Designing a minibinder against the helicase HrpA

The target is HrpA, an ATP-dependent helicase from Enterobacteriaceae. Its sequence here, possibly a single domain, is: MSLVTASNGWGDTLRYLQAIEKRLEKLAVDPHRDRAQMLKVENVQQAWQQWINKLPPARREDEDVKEIRWMIEELRVSYFAQQLGTPYPISDKRILQAMEQISG

The site is a largely helical surface where tryptophans, leucines and an isoleucine lie among charged residues. A 79-residue minibinder meets it with two helices, starting from this sequence: SRKKKKKKLEKKKKFIAEKMEKMKAKITELTEELLSASADGEDVKETAKKIKSKVRELMEEVEEFKELAEELEEELEAQ

Predicted starting complex, target first:
């Protein structure tokens, strides 16, 4: 396992917290936009939960499977705090495709 | 001994990884709190203040673990 990955993970986690902070600032200005974006993320998270539940318990611990969880957090950054940037292009479709490629 | 030092570093690595997973869960909980407050029609500003305070506490914790992770990376490179 790469040491750089562990250190980068904490930097990513800081970005996720900053995104919540930015989301709170925007919520006061445009709560309708916030709810619309939240519902899009909830749809992906619900699909992820149903998908993870179908996997054998041991498979859930594999790195490719666990990475999907992080992609959902990057989706939140893209929706609520786009100015912070994401390390790769992200969308609901990309997350759903990644899950399908792992399990078919 | 070299074996003992390697075992100590592996335990530290596992500890930091477990804290990362707990941090992810805390982040999810904060976003769900905001959704729940909005759905109830309660004072969203008060809930936002509580979440902002929790976020700032977690940011401090993240900085601490980031430093620990960097320290671990340096120790492992010295191997």
């Amino acid at each position: 396992m790469s040491l750089v990955t562990a250190s980068n993970g904490w930097g990513d986690t800081l970005r996720y917290l900053q995104a919540i902070e930015k989301r709170l600032e925007k919520l006061a200005v445009d709560p309708h936009r916030d709810r619309a974006q939240m519902l899009k993320v909830e749809n992906v998270q619900q699909a992820w939960q149903q998908w993870i539940n179908k996997l054998p318990p041991a498979r859930r611990e594999d790195e490719d499977v666990k990475e999907i969880r992080w992609m959902i957090e990057e989706l939140r950054v893209s929706y609520f705090a786009q100015q912070l940037g994401t390390p790769y292009p992200i969308s609901d479709k990309r997350i759903l495709q990644a899950m399908e490629q792992i399990s078919g | 001994s070299r074996k003992k030092k390697k075992k100590k570093l592996e335990k530290k690595k596992k500890f930091i990884a477990e804290k990362m997973e707990k941090m992810k869960a805390k982040i999810t909980e904060l976003t769900e709190e905001l959704l729940s407050a909005s759905a109830d029609g309660e004072d969203v500003k008060e809930t936002a203040k509580k979440i902002k305070s929790k976020v700032r506490e977690l940011m401090e914790e993240v900085e601490e673990f980031k430093e620990l992770a960097e320290e671990l990376e340096e120790e492992l490179e010295a191997q």

Nothing here is tested in a laboratory: all structures and binding effects are a model's predictions. Every mutation is in the binder, and target residues are marked as such. Each variant is made from and compared with the current lead, initially the starting design.

1. Problem: What happens with glycine in place of Ile16 in helix 1 and aspartate in place of Glu63 in helix 2? Solution: Computed binding goes down, so neither is kept. Ile16 rests against target Trp10, which glycine hardly reaches, while either acid at position 63 only grazes target Leu14. Lost packing and glycine's flexibility are plausible causes, though the mutations are not separated.

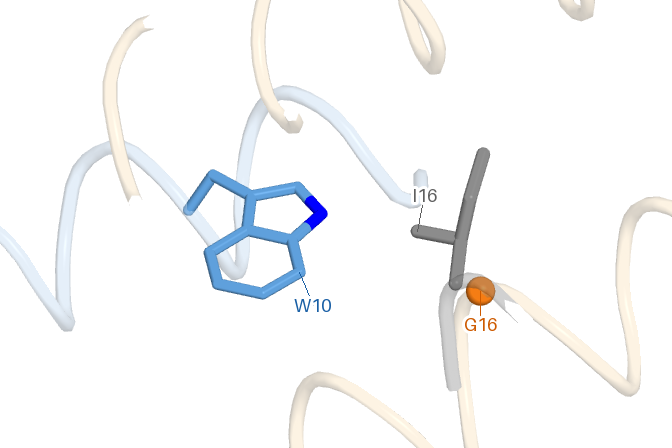
Glycine in place of Ile16 near target Trp10, with the old side chain gray, the new residue orange and the target blue. The close-ups each come from a single predicted structure, whose polar contacts are dashed; only those that persist from model to model count as bonds in the text.

2. Problem: What does glutamine in place of Met20 in helix 1 do? Solution: The predicted effect is about neutral, and methionine stays. Glutamine preserves contact with target Gly9 and Trp10 and hydrogen-bonds to that glycine's backbone, but loses target Trp70. The polar gain may offset the nonpolar loss.

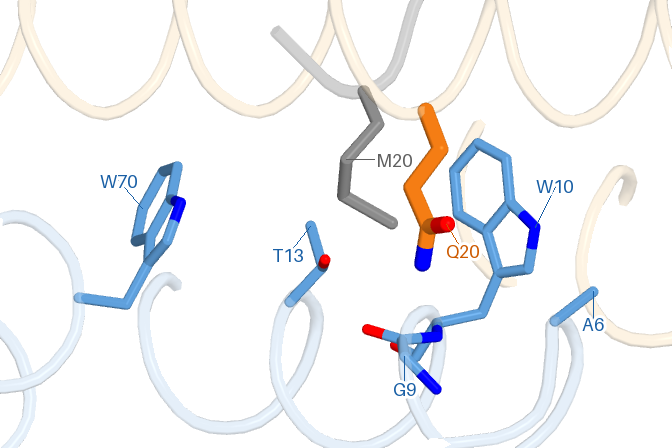
Glutamine in place of Met20, with target Gly9, Trp10 and Trp70.

3. Problem: How does tryptophan in place of Ile16 fare? Solution: The variant is less likely to bind, by the model, and is dropped. Tryptophan still meets target Trp10, but Met23 loses target Thr13 and Thr31 loses target Ile20. The bulky ring may disturb how helix 1 sits.

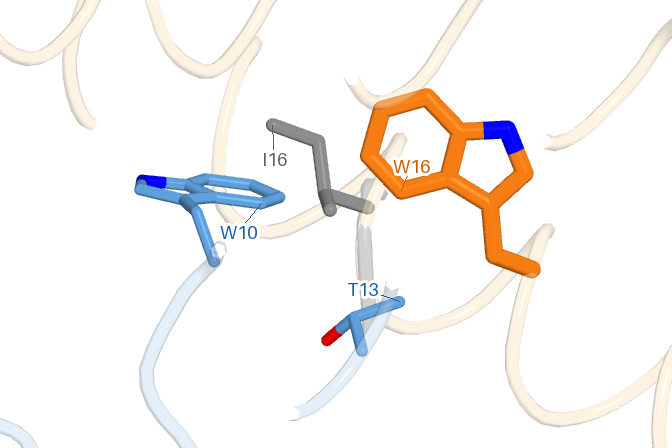
Tryptophan in place of Ile16, with target Trp10 and Thr13 and the old binder overlaid on the new pose.

4. Problem: What follows from leucine in place of Ile27 in helix 1? Solution: Computed binding goes up, making this the current lead. Both side chains lie against target Tyr16 and Leu17. Elsewhere Glu63 gains target Leu14, while Met23 loses target Thr13 and Met59 loses target Gln18. These contacts offer no clear explanation, though leucine generally suits helices better than beta-branched isoleucine.

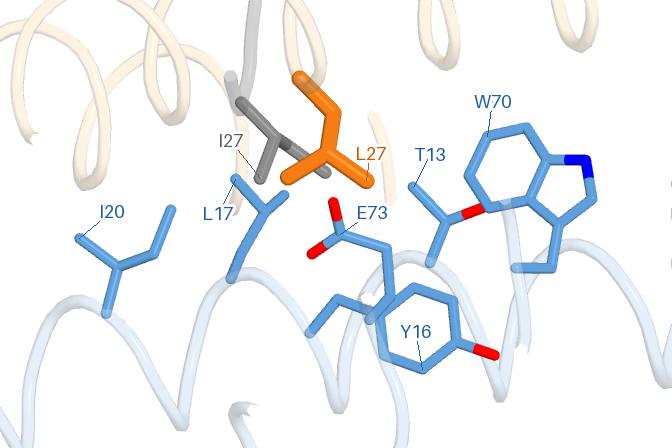
Leucine in place of Ile27, with target Tyr16, Leu17 and Ile20.

5. Problem: What comes of glutamine in place of Glu21 in helix 1? Solution: Computed binding is essentially unchanged, so glutamate remains. Neither residue has a lasting contact with the target, which probably explains why removing the charge matters little.

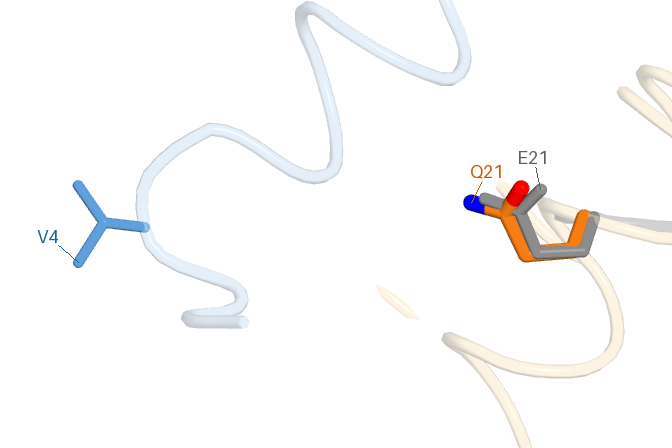
Glutamine in place of Glu21, with target Val4.

6. Problem: What about isoleucine in place of Lys19 in helix 1 and asparagine in place of Phe65 in helix 2? Solution: By the model, the variant is about as likely to bind, and the current lead stands. Both original residues touch target Trp10. Asn65 still does, but Ile19 only brushes it. Met23 leaves that ring as Ala69 joins it, so the rearrangements may balance.

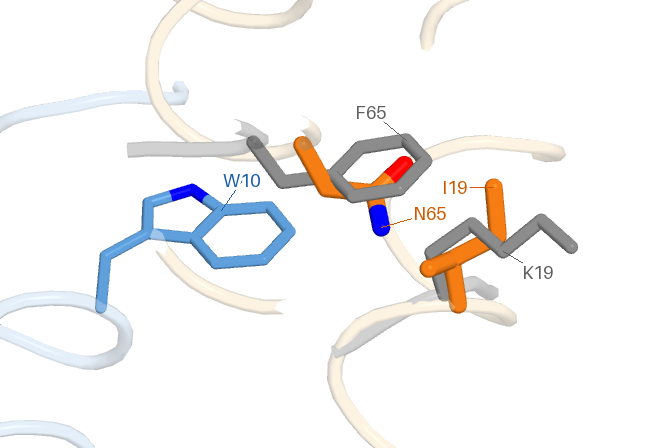
Asparagine in place of Phe65 and isoleucine in place of Lys19, with target Trp10.

7. Problem: How does helix 2 take methionine in place of Lys66 and valine in place of Glu73? Solution: The predicted effect is negative, and both are discarded. Methionine retains lysine's contacts with target Trp10 and Gly11 and adds target Leu14. Position 73 goes from skimming target Ala6 and Ser7 to meeting target Leu3, as Leu76 now does too. The added contacts leave the decline unexplained.

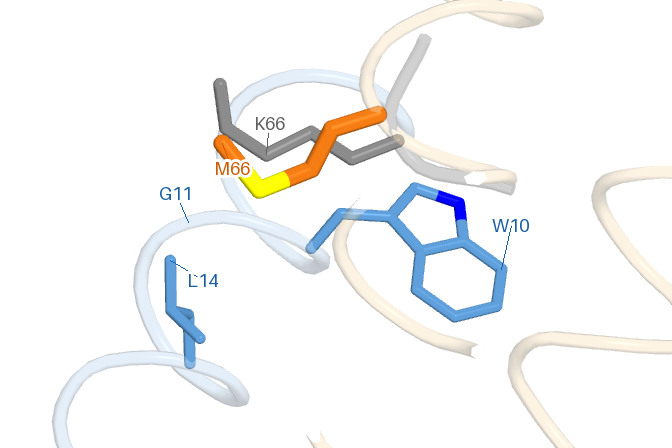
Methionine in place of Lys66, with target Trp10, Gly11 and Leu14.

8. Problem: What results from leucine in place of Ile16 and phenylalanine in place of Met23, both in helix 1? Solution: Computed binding holds roughly level, and neither is adopted. Both positions stay against target Trp10, and Val62 gains target Thr13. These nonpolar replacements seem to cover the ring comparably.

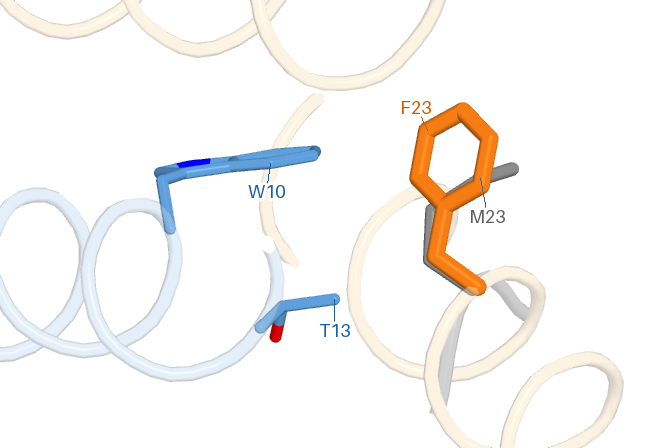
Phenylalanine in place of Met23, with target Trp10 and Thr13.

9. Problem: What happens farther along helix 1 with asparagine in place of Thr31 and valine in place of Ser38? Solution: This variant is more likely to bind, by the model, and becomes the current lead. Position 31 keeps target Arg76 and trades target Ile20, now met by Leu30, for a hydrogen bond to target Glu73. Ser38 has no stable partner, whereas valine nestles against target Leu27, Arg35 and Met38. An amide donor facing an acid and extra nonpolar burial could each contribute.

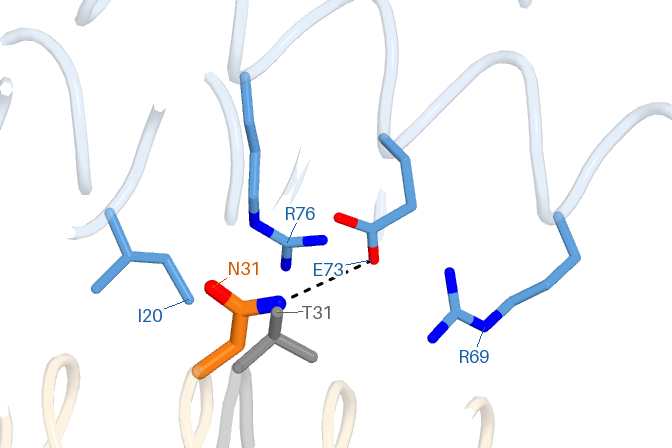
Asparagine in place of Thr31, with target Ile20, Glu73 and Arg76.

10. Problem: What do tryptophan in place of Leu34 in helix 1 and valine in place of Ala69 in helix 2 do? Solution: Computed binding goes down sharply, and neither is retained. Position 34 shifts from target Arg23 to target Leu24 and Leu27, while Val38 loses target Leu27 and Met38. Position 69 moves from target Ala6 to target Ser7, and Leu72 gains target Leu3. Tryptophan may crowd out Val38, although valine at 69 could also be responsible.

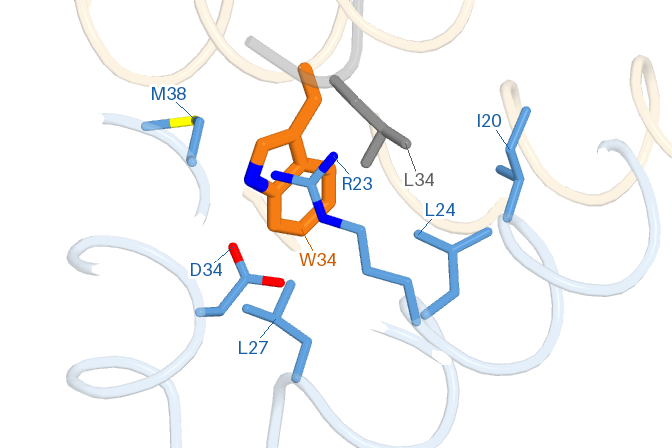
Tryptophan in place of Leu34, with target Arg23, Leu24, Leu27 and Met38.

11. Problem: How does isoleucine in place of Leu76, near the end of helix 2, fare? Solution: Computed binding barely moves, and leucine stays. Neither side chain consistently reaches the target, so its shape probably matters little here.

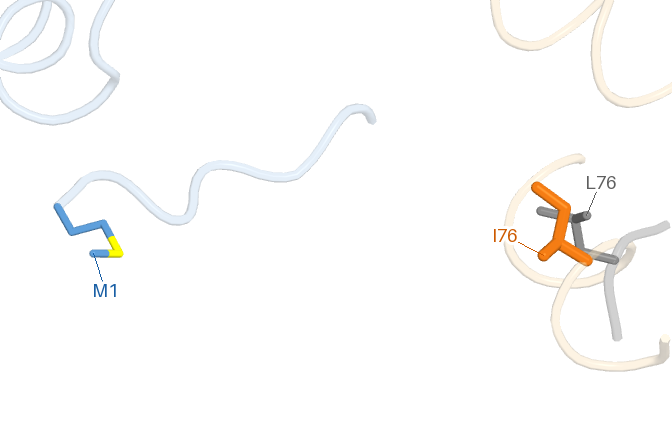
Isoleucine in place of Leu76, with target Met1.

12. Problem: What follows from leucine in place of Ile51 and histidine in place of Lys66, both in helix 2? Solution: The predicted effect is positive, and both enter the current lead. Position 51 still contacts target Leu24, and position 66 target Trp10. Val44 gains target Ala28 and Met59 gains target Glu21, while Val38 loses target Leu27. Leucine may seat the helix better, or histidine's ring may suit the tryptophan, but neither is tested alone.

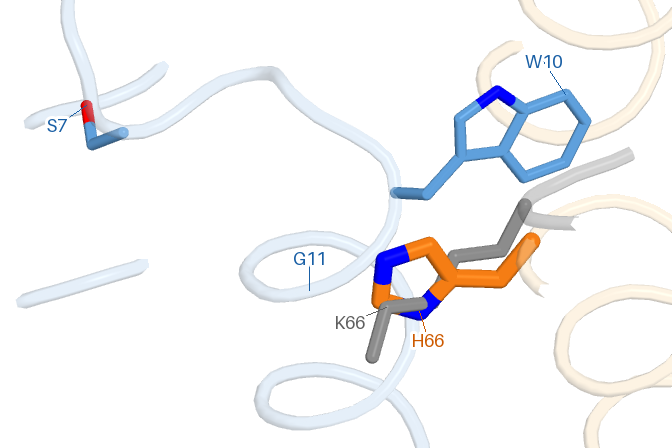
Histidine in place of Lys66, with target Ser7, Trp10 and Gly11.

13. Problem: What does histidine in place of Lys52 in helix 2 do? Solution: The model finds it about equally likely to bind, so lysine remains. The side chain exchanges contact with target Leu24 for target Glu21, apparently an even trade.

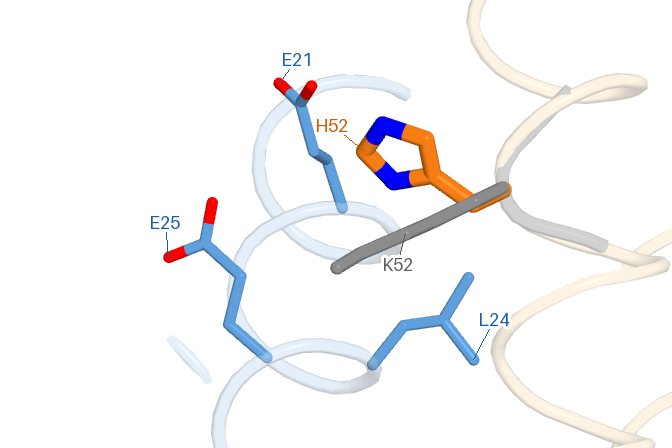
Histidine in place of Lys52, with target Glu21, Leu24 and Glu25.

14. Problem: What comes of proline in place of Met20 and leucine in place of Lys52? Solution: The predicted effect is negative, and the current lead stands. Proline keeps target Trp10 but loses target Gly9, and Ile16 and Met23 both leave the tryptophan. Leu52 keeps target Leu24 and adds target Glu21. Arg56 also settles against that glutamate and forms a salt bridge with target Glu25, while Val38 regains target Leu27. Proline, lacking a backbone amide hydrogen, may distort helix 1 enough to outweigh these gains.

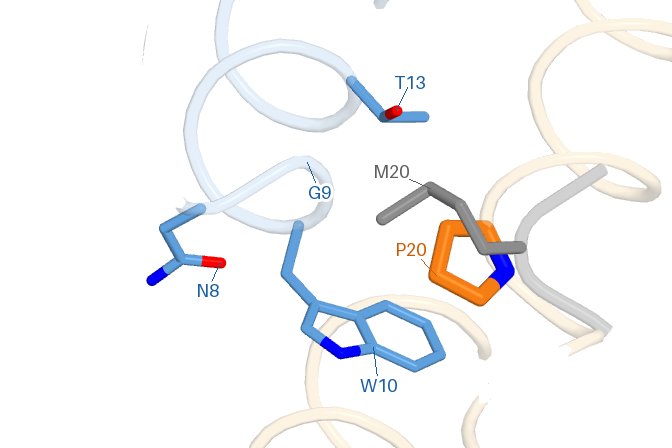
Proline in place of Met20, with target Gly9, Trp10 and Thr13.

15. Problem: What about serine in place of Asn31 and glycine in place of Ala69? Solution: The variant is far less likely to bind, by the model, and is set aside. The binder shifts, and position 31 gives up target Glu73 and Arg76 to hydrogen-bond with target Asp34. Lys52 gains target Glu21, but Leu27 loses target Tyr16, Leu35 loses target Glu42, and Val38 loses its backbone hydrogen bond to target Arg35. Glycine removes alanine's faint touch on target Trp10. Serine may favor a different register, and glycine may loosen helix 2.

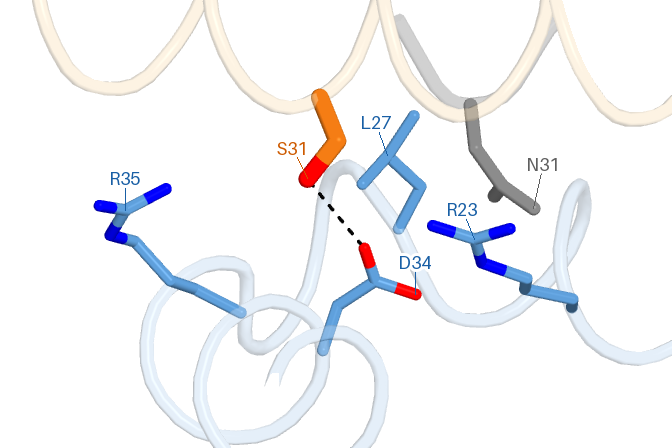
Serine in place of Asn31, with target Asp34 and Arg35 and the old binder overlaid on the new pose.

16. Problem: What results from arginine in place of Lys24 in helix 1? Solution: The predicted effect is roughly neutral, and lysine is kept. Both long, positively charged side chains lie against target Trp70 and appear to serve equally well.

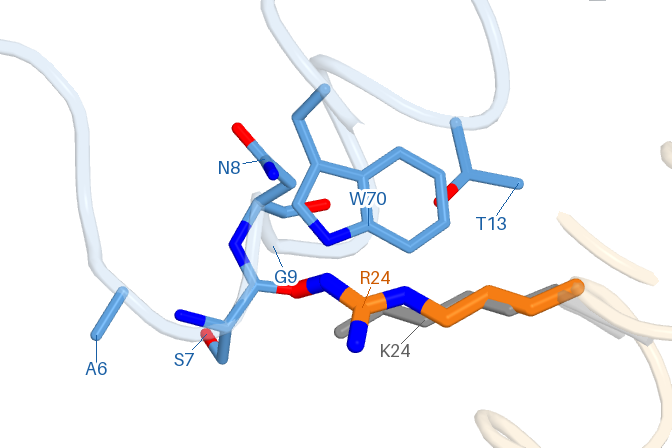
Arginine in place of Lys24, with target Gly9, Thr13 and Trp70.

The best design overall is variant 12, which carries the new residues Leu27, Asn31, Val38, Leu51 and His66. By the model, it is far more likely to bind than the starting design, and its interface is predicted with confidence. Its sequence is: SRKKKKKKLEKKKKFIAEKMEKMKAKLTELNEELLSAVADGEDVKETAKKLKSKVRELMEEVEEFHELAEELEEELEAQ

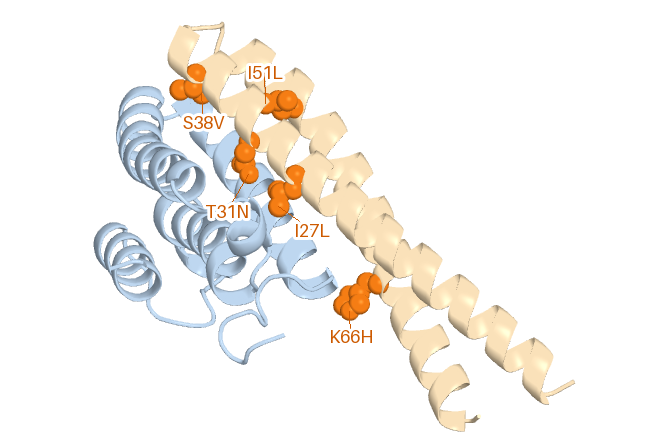
The final complex, with the target pale blue, the binder pale orange and side chains that differ from the start as orange spheres.

The predictions favor surrounding target Trp10 with binder Ile16, Lys19, Met20, Met23, Val62, Phe65 and His66. Position 16 seems best served by a medium-sized aliphatic side chain, while 19, 20, 23 and 65 tolerate some change. Binder Leu27, Leu30, Leu34, Leu51, Val55, Leu58 and Met59 supply nonpolar cover for target Leu14, Leu17, Ile20 and Leu24, with leucine preferred to isoleucine at binder position 27.

Around this core, the favored design pairs Thr28 with target Arg69 and Arg56 with target Glu21, and lays a long, positive side chain at position 24 against target Trp70. It also combines an amide at 31, bonded to target Glu73, with a compact nonpolar residue at 38 beside target Arg35 and Met38.

The predictions argue against tryptophan at binder position 16. With less certainty, because the mutations come in pairs, they also disfavor glycine at 16, proline at 20, serine at 31, tryptophan at 34, glycine or valine at 69, and methionine at 66 with valine at 73. Well-fitted side chains on intact helices appear to count for more than added bulk or extra contacts.